# Nanobody substitutions against an N-acetyltransferase

The target was an N-acetyltransferase from Actinomycetota, possibly a single domain of the protein.

Target sequence: MDVKVTDVPGNKRYEARGDGGETAGFAEYRTTTDGLVVFTHTEVDPSYKGQGVGGRLVQGALDDVRAHGMRVLPVCSFVRKWIERHPDYADLVYRVEESRVTD

Starting nanobody, numbered sequentially along the chain: QVQLVESGGGLVQAGGSLRLSCAASGFTETNLNRYWYRQAPGKEREWVAAIYSDDDSTEYADSVKGRFTISRDNAKNTVYLQMNSLKPEDTAVYYCYVLQLVQYWGQGTQVTVSA

Predicted complex (target, then binder):
């Protein structure tokens, strides 16, 4: 199933849109002043269940976050579980200490 | 106090074997997904292996499939990486990793494979 994943800052969420422009799902977020994207809630429209929309939504959102040099905090369990099964995205998750901050 | 402590690294000749351990403590949950990563000098950190808590399935990076085996002992809250048929390109610092809300990493253990 091909959907287009787009950042919609006015709604503070990433949206997955089908061929007709309808919203198939979304991943809500908040941002911090430090460039952290906090994913809080994810939904997939029931009519799109079982078509891989949730995974495409998360991947598209995380790829966009990476492209903007930002990090994520996966408060939303859907996003967190996706990252757990895609370890190549692990370093995108926020790490509290071991950063250059204490240097 | 959350801790991940790797051990078992060392110097080994090509073709040899080594077993790494990672003991976890201080986590409120005991059945967590466990991961190994490595970072070679001058390179970015790369994922190596995972063992998943929900179905005990394992997954490996293509570069180590067939040579490395991840396993765990839940009674000891410890995960292992059995590394066989080692090659010089396996030389790296090996880290264990746990994801909850944020990333947790161990301090790393050096593995050096000489030709």
């Amino acid at each position: 199933m091909d959907v287009k994943v787009t950042d919609v800052p006015g709604n503070k969420r990433y949206e997955a849109r089908g061929d007709g422009g309808e919203t198939a799902g979304f991943a809500e977020y908040r941002t911090t002043t430090d460039g952290l994207v906090v994913f809080t809630h994810t939904e997939v429209d029931p009519s799109y269940k079982g078509q891989g929309v949730g995974g495409r939504l998360v991947q598209g959102a995380l790829d966009d976050v990476r492209a903007h040099g930002m990090r994520v905090l996966p408060v939303c369990s859907f996003v967190r579980k996706w990252i757990e099964r895609h370890p190549d995205y692990a370093d995108l998750v926020y790490r509290v200490e071991e950063s250059r901050v204490t240097d | 106090q959350v801790q991940l402590v790797e051990s078992g690294g060392g110097l080994v000749q090509a073709g040899g074997s080594l077993r790494l351990s990672c003991a976890a403590s201080g986590f409120t949950e005991t059945n967590l997904n466990r991961y190994w990563y490595r970072q070679a000098p001058g390179k970015e950190r790369e994922w190596v292996a995972a063992i998943y808590s929900d179905d005990d399935s394992t997954e490996y990076a293509d570069s180590v499939k067939g040579r490395f085996t991840i396993s765990r002992d839940n009674a000891k809250n410890t995960v292992y990486l059995q590394m066989n048929s080692l090659k010089p390109e396996d030389t790296a610092v090996y880290y264990c990793y746990v994801l909850q809300l944020v990333q947790y990493w161990g301090q790393g253990t050096q593995v050096t494979v000489s030709a």

Every structure and outcome here came from computational prediction, and none was measured in a laboratory.

## 1. Tyr35 to Glu and Asp54 to Asn

We begin with Tyr35 to Glu in the nanobody's CDR1 and Asp54 to Asn in CDR2, which together weakened predicted binding. Tyr35 had rested against the target's helical Glu84 and Pro87, hydrogen-bonding to the Glu84 backbone, while Asp54 had formed a salt bridge with target Arg85. The variant could not be placed reliably. Either a new negative charge near Glu84 or the lost charge pair could have been responsible.

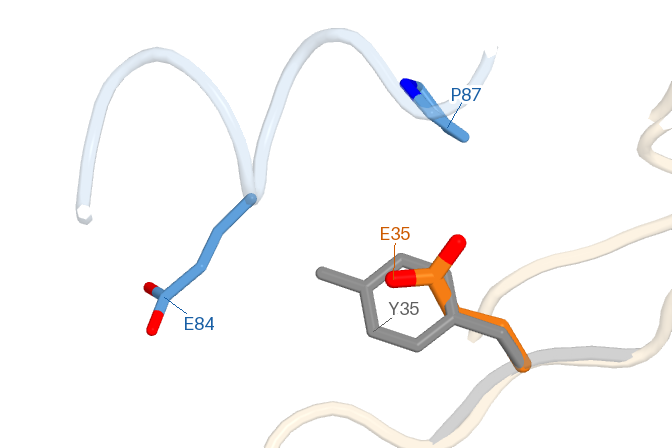
Tyr35 to Glu, laid onto the earlier design's pose near Glu84 and Pro87, with the old side chain gray, the new one orange and target residues blue. Throughout, dashed lines are the polar contacts of just the one model drawn; the text follows the consensus of the predictions, so the two can differ.

## 2. Val102 to Met and Gln103 to Tyr

In CDR3, Val102 to Met with Gln103 to Tyr gave weaker predicted binding. Val102 had nestled against Tyr94 and Val96 in a target loop. Gln103 had hydrogen-bonded to the backbone of target Ala90 and Val93, and paired its own backbone with that of Tyr94. No dependable pose emerged, and the two effects could not be separated.

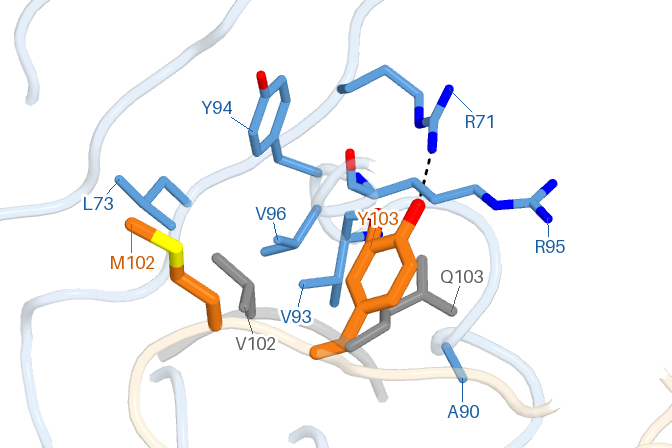
Val102 to Met and Gln103 to Tyr, with target residues including Val93, Tyr94 and Val96.

## 3. Val102 to Thr

Predicted binding was also weaker with Val102 to Thr alone, and the pose was uncertain. Threonine has nearly valine's shape but trades a methyl for a hydroxyl, so the contact with target Tyr94 and Val96 probably favored a nonpolar surface.

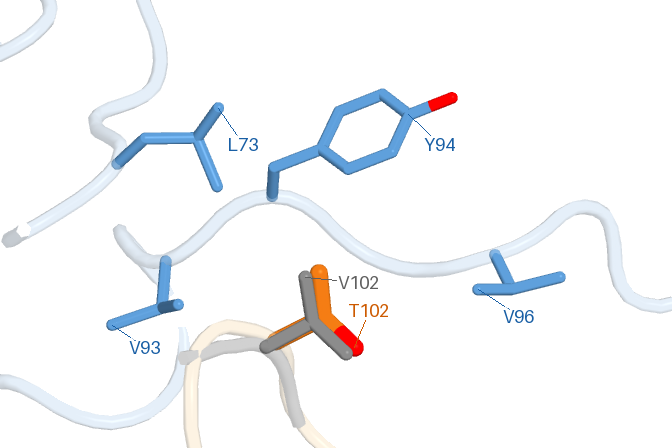
Val102 to Thr beside target Leu73, Val93, Tyr94 and Val96.

## 4. Asp55 to Glu

Asp55 to Glu, in CDR2, weakened predicted binding. The aspartate had made a salt bridge with target Arg85, but the glutamate variant found no convincing position on the target. Since the charge was preserved, the extra length may have been the difficulty.

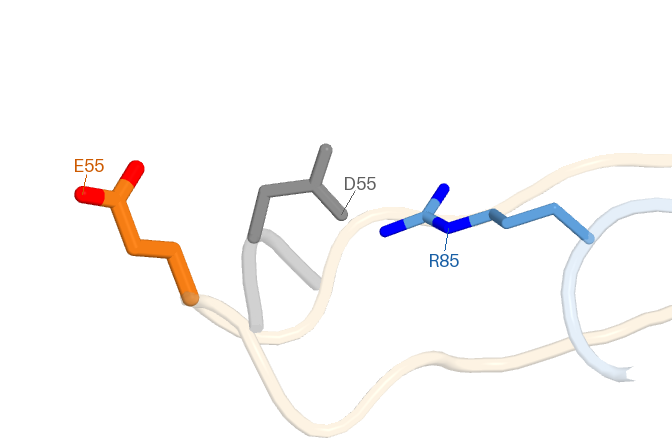
Asp55 to Glu near target Arg85.

## 5. Val102 to Gly

With Val102 to Gly, predicted binding fell below that of the current lead, still the starting nanobody. Glycine offered no side chain to target Tyr94 and Val96, and may have loosened CDR3 too. The pose was unresolved, so both explanations remained inferences.

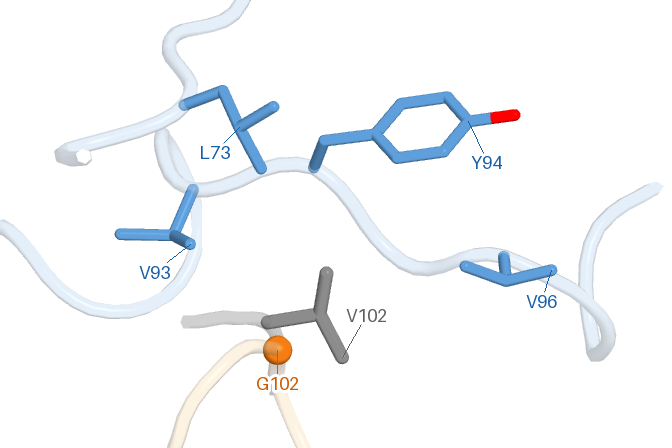
Val102 to Gly, laid onto the earlier design's pose near target Tyr94 and Val96.

## 6. Gln103 to Phe

Gln103 to Phe left predicted binding about the same. The ring gave up glutamine's side-chain hydrogen bonds but lay against target Ala90, Val93 and Arg95, and backbone pairing extended from Tyr94 to Val96. Nearby, the nanobody's Trp105 gained a hydrogen bond to the Val96 backbone, while its Leu99 left Ile83 and Val93 for Glu84. Gains and losses apparently balanced, and the substitution was not kept.

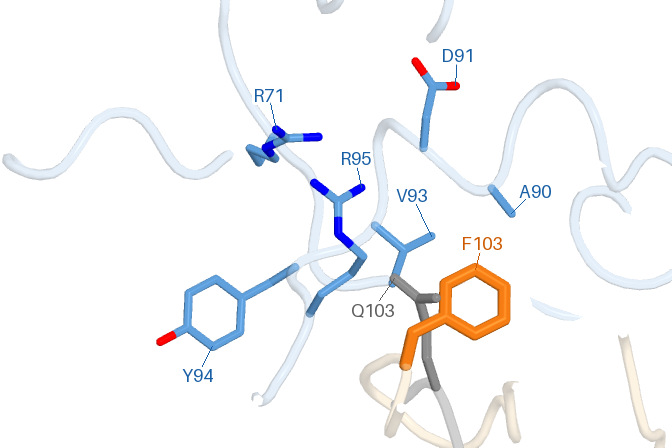
Gln103 to Phe among target residues including Ala90, Val93, Tyr94 and Arg95.

## 7. Asn33 to Ser

Back in CDR1, Asn33 to Ser made predicted binding weaker. Asparagine had hydrogen-bonded to target Glu84. Serine can also donate a hydrogen bond but may have been too short here, although the model gave no trustworthy pose to check.

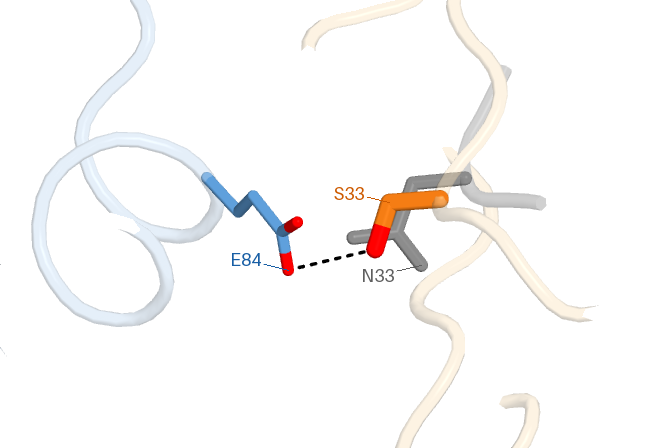
Asn33 to Ser near target Glu84.

## 8. Asp55 to Thr

Asp55 to Thr made little difference to predicted binding. The salt bridge to target Arg85 dwindled to a glancing contact, suggesting that this charge was dispensable, perhaps because the nanobody's Asp54 still paired with the arginine. A short neutral residue was thus tolerated where the longer glutamate had not been. The current lead kept Asp55.

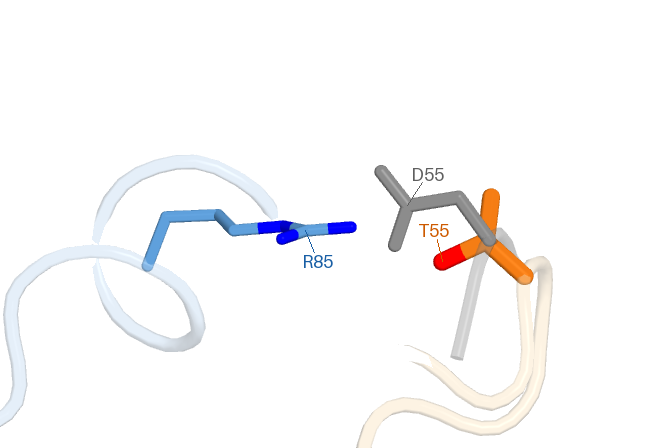
Asp55 to Thr beside target Arg85.

## 9. Glu59 to Leu and Tyr97 to Phe

Glu59 to Leu in CDR2, together with Tyr97 to Phe in CDR3, strengthened predicted binding. Glu59 had only grazed target Arg85, and leucine made no consistent contact. Phe97 met target Ala90 just as tyrosine had. Elsewhere, the nanobody's Tyr52 settled against Glu84 and hydrogen-bonded to its backbone, while framework Tyr37 lost touch with Ala90. The benefit may therefore have been indirect, and neither substitution could be credited alone. Both entered the current lead.

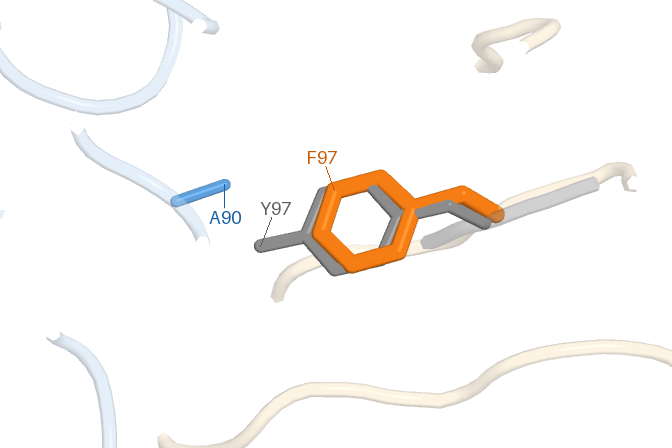
Tyr97 to Phe beside target Ala90.

## 10. Tyr52 to Ser

Predicted binding became much weaker when Tyr52, in CDR2, was changed to Ser. The tyrosine had covered target Glu84 and Arg85 and hydrogen-bonded to the Glu84 backbone. Serine retained a hydroxyl but lacked the ring's reach and surface, a likely reason that no credible pose remained.

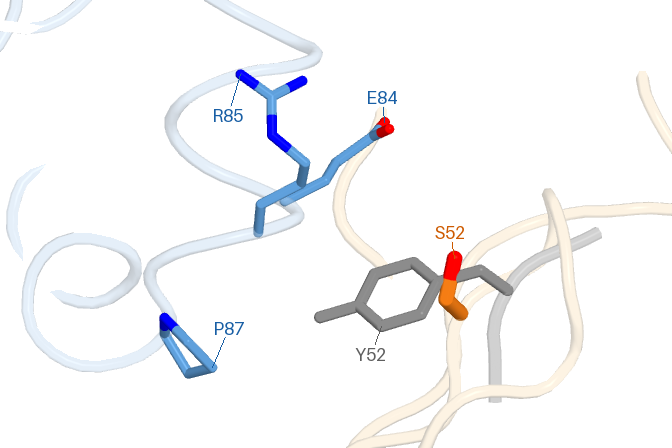
Tyr52 to Ser near target Glu84, Arg85 and Pro87.

## 11. Ser57 to Val and Leu101 to Ile

Pairing Ser57 to Val in CDR2 with Leu101 to Ile in CDR3 yielded weaker predicted binding. Valine could not make serine's hydrogen bond to target Arg85 and only brushed it. Isoleucine kept leucine's contacts with target Leu73 and Val75 but lost Pro74. Each position gave something up, so the cause was ambiguous.

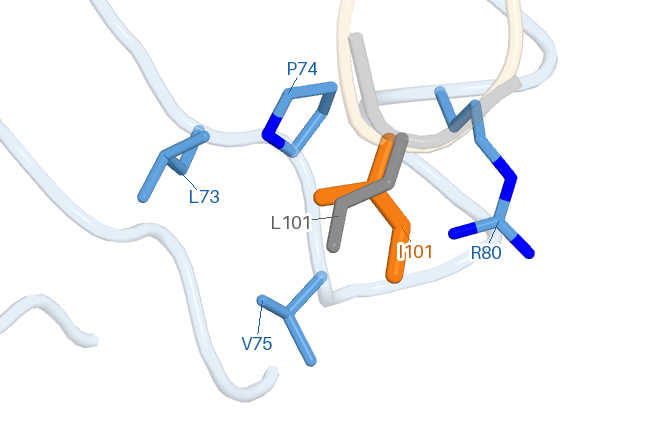
Leu101 to Ile beside target Leu73, Pro74, Val75 and Arg80.

## 12. Tyr35 to Trp

Tyr35 to Trp sharply weakened predicted binding, and the model could not settle on a pose. Tryptophan is aromatic too, but it is bulkier and lacks the hydroxyl. The site by target Glu84 and Pro87 seemed to need tyrosine's particular size, its hydrogen bond to the target backbone, or both.

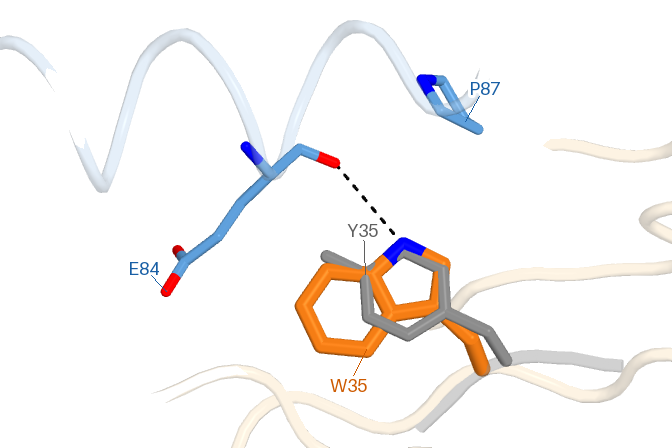
Tyr35 to Trp near target Glu84 and Pro87.

## 13. Gln103 to Ser

For Gln103 to Ser, predicted binding was much stronger. Glutamine had reached the backbone of target Ala90, Asp91 and Val93 and leaned on Arg95. Serine instead hydrogen-bonded to the backbone of Val93 and Tyr94, preserving the backbone pairing with Tyr94, and the nanobody's Tyr37 regained Ala90. A short polar side chain plausibly secured CDR3 close to this loop with less flexibility to lose. This variant became the current lead.

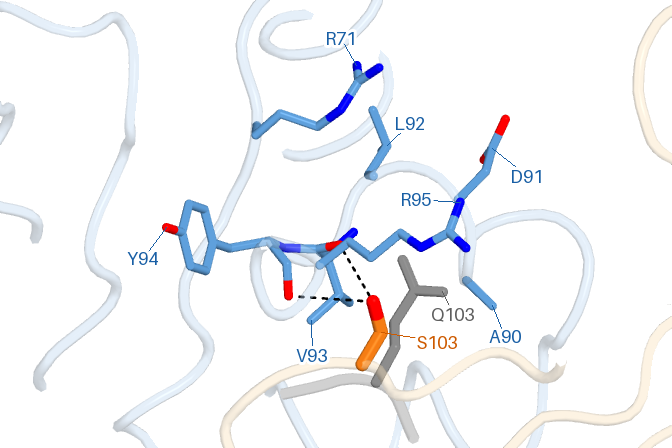
Gln103 to Ser along the target stretch from Ala90 to Arg95.

## 14. Ser57 to Ile and Ser103 to Ile

Ser57 to Ile combined with Ser103 to Ile left predicted binding far weaker. Ser57's faint contact with target Arg85 disappeared. Ile103 touched target Ala90, Val93 and Arg95 and kept the backbone pairing, but could not supply serine's side-chain hydrogen bonds. The nanobody also lost Asp55's salt bridge and Tyr35's packing against Glu84. Losing the hydroxyl at 103 was a plausible cause, though this variant did not isolate it.

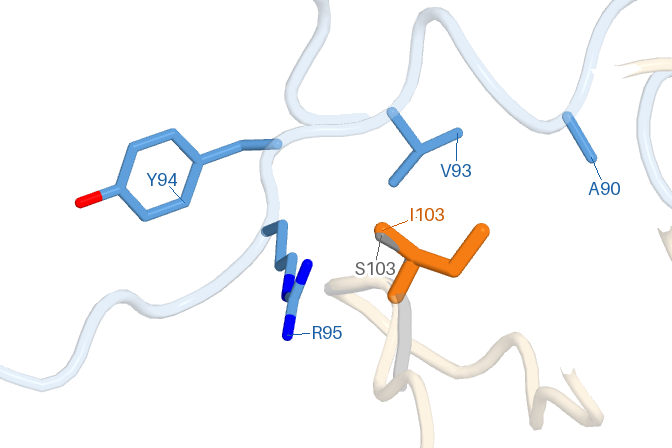
Ser103 to Ile near target Ala90, Val93, Tyr94 and Arg95.

## 15. Leu101 to Ile

On its own, Leu101 to Ile produced stronger predicted binding and joined the current lead. Isoleucine retained the contacts with target Leu73 and Val75 and added Arg80, so its branching may have suited this patch better. That cast suspicion on Ser57 to Val in variant 11, although the background had since changed at position 103.

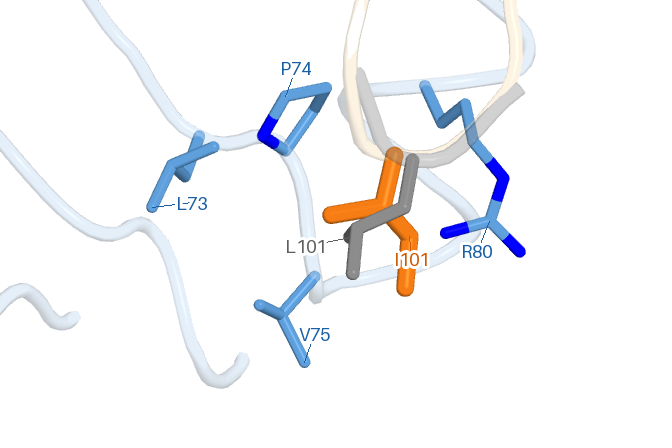
Leu101 to Ile among target Leu73, Pro74, Val75 and Arg80.

## 16. Tyr35 to Val and Leu99 to Glu

A large drop in predicted binding followed Tyr35 to Val with Leu99 to Glu. Valine removed the ring and hydroxyl that had engaged target Glu84 and Pro87. Glutamate put a charge where CDR3's Leu99 had fitted against target Ile83, Glu84 and Val93. Either could have disrupted the interface, for which no reliable arrangement was found.

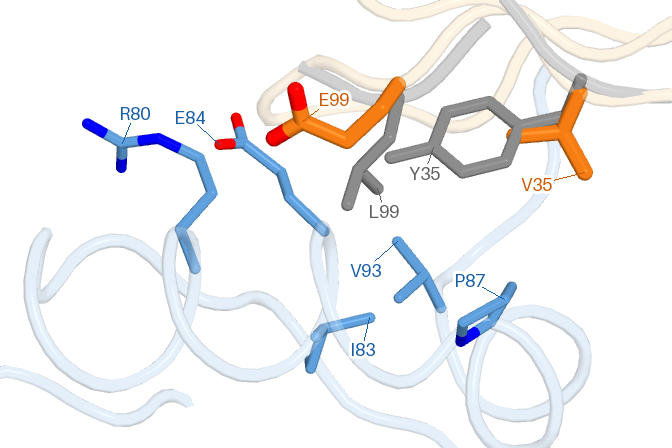
Tyr35 to Val and Leu99 to Glu, laid onto the earlier design's pose near target Ile83, Glu84, Pro87 and Val93.

## 17. Asn33 to Tyr

Asn33 to Tyr made predicted binding much weaker. The ring touched target Glu84 without asparagine's hydrogen bond, and the nanobody's Tyr52 lost its hold on both Glu84 and Arg85, possibly through crowding. Taken with the serine result, this suggested that position 33 needed a hydrogen-bond donor of intermediate length.

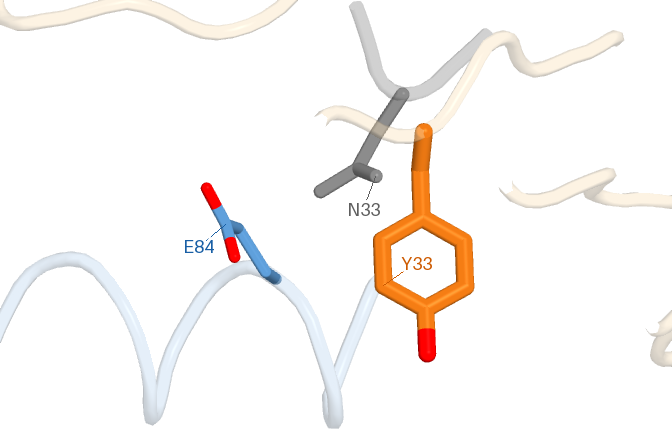
Asn33 to Tyr beside target Glu84.

## 18. Gln100 to Tyr and Val102 to Trp

With Gln100 to Tyr and Val102 to Trp, both in CDR3, predicted binding was far weaker. Position 100 merely skimmed target Pro74 and Arg80 before and after. Trp102 kept Tyr94 and Val96 and even added Leu73. The contacts did not explain the decline, and the current lead stood.

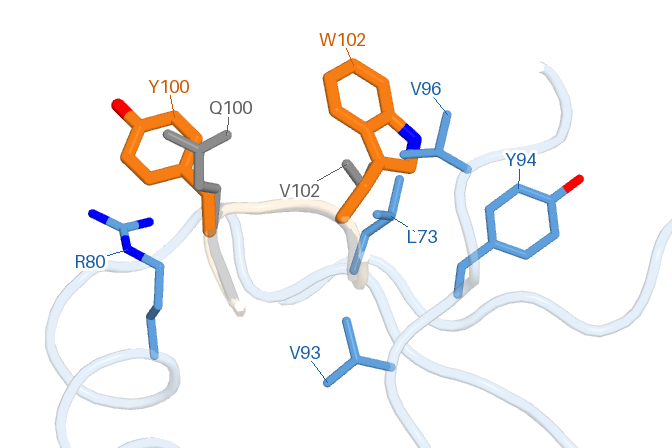
Gln100 to Tyr and Val102 to Trp near target Leu73, Arg80, Tyr94 and Val96.

## What the predictions favored

The best design was variant 15, carrying Glu59 to Leu, Tyr97 to Phe, Leu101 to Ile and Gln103 to Ser. Its interface was modelled with confidence, and its predicted binding was much stronger than the starting nanobody's.

Final sequence: QVQLVESGGGLVQAGGSLRLSCAASGFTETNLNRYWYRQAPGKEREWVAAIYSDDDSTLYADSVKGRFTISRDNAKNTVYLQMNSLKPEDTAVYYCFVLQIVSYWGQGTQVTVSA

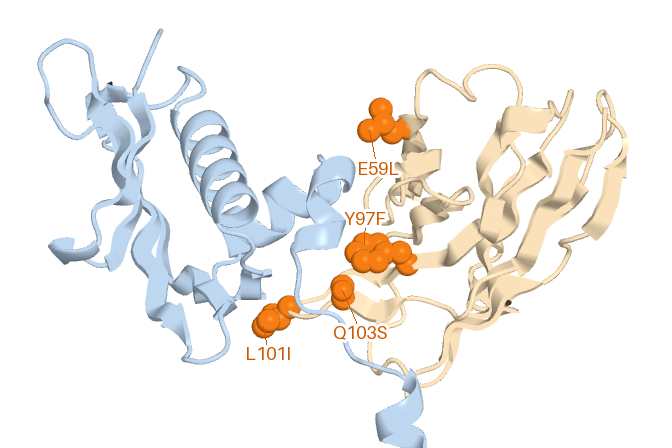
The final complex, with the target pale blue, the nanobody pale orange and side chains that differ from the start as orange spheres.

Around the target's helical Glu84, Arg85 and Pro87, the predictions favored a nanobody with Asn33, Tyr35 and Tyr52, combining well-placed hydrogen bonds with aromatic packing. Asp54, Asp55 and Ser57 gave Arg85 polar partners, though the charge at 55 appeared optional. Framework Tyr37 and Trp47 covered Pro87, and Phe97 met Ala90.

In CDR3, they favored aliphatic side chains: Leu99 against target Ile83 and Val93, Ile101 against Leu73, Val75 and Arg80, and Val102 against Tyr94 and Val96. Small, polar Ser103, bonded to the target's loop backbone, brought the largest predicted gain.

They argued against resizing Asn33, replacing Tyr35 or Tyr52, lengthening Asp55, or making Val102 polar or tiny. Paired substitutions also cautioned, less conclusively, against hydrophobic residues at 57, a negative charge at 99 and bulk at 102. Above all, this target's models favored side chains of the right size and hydrogen-bonding reach over simply adding surface.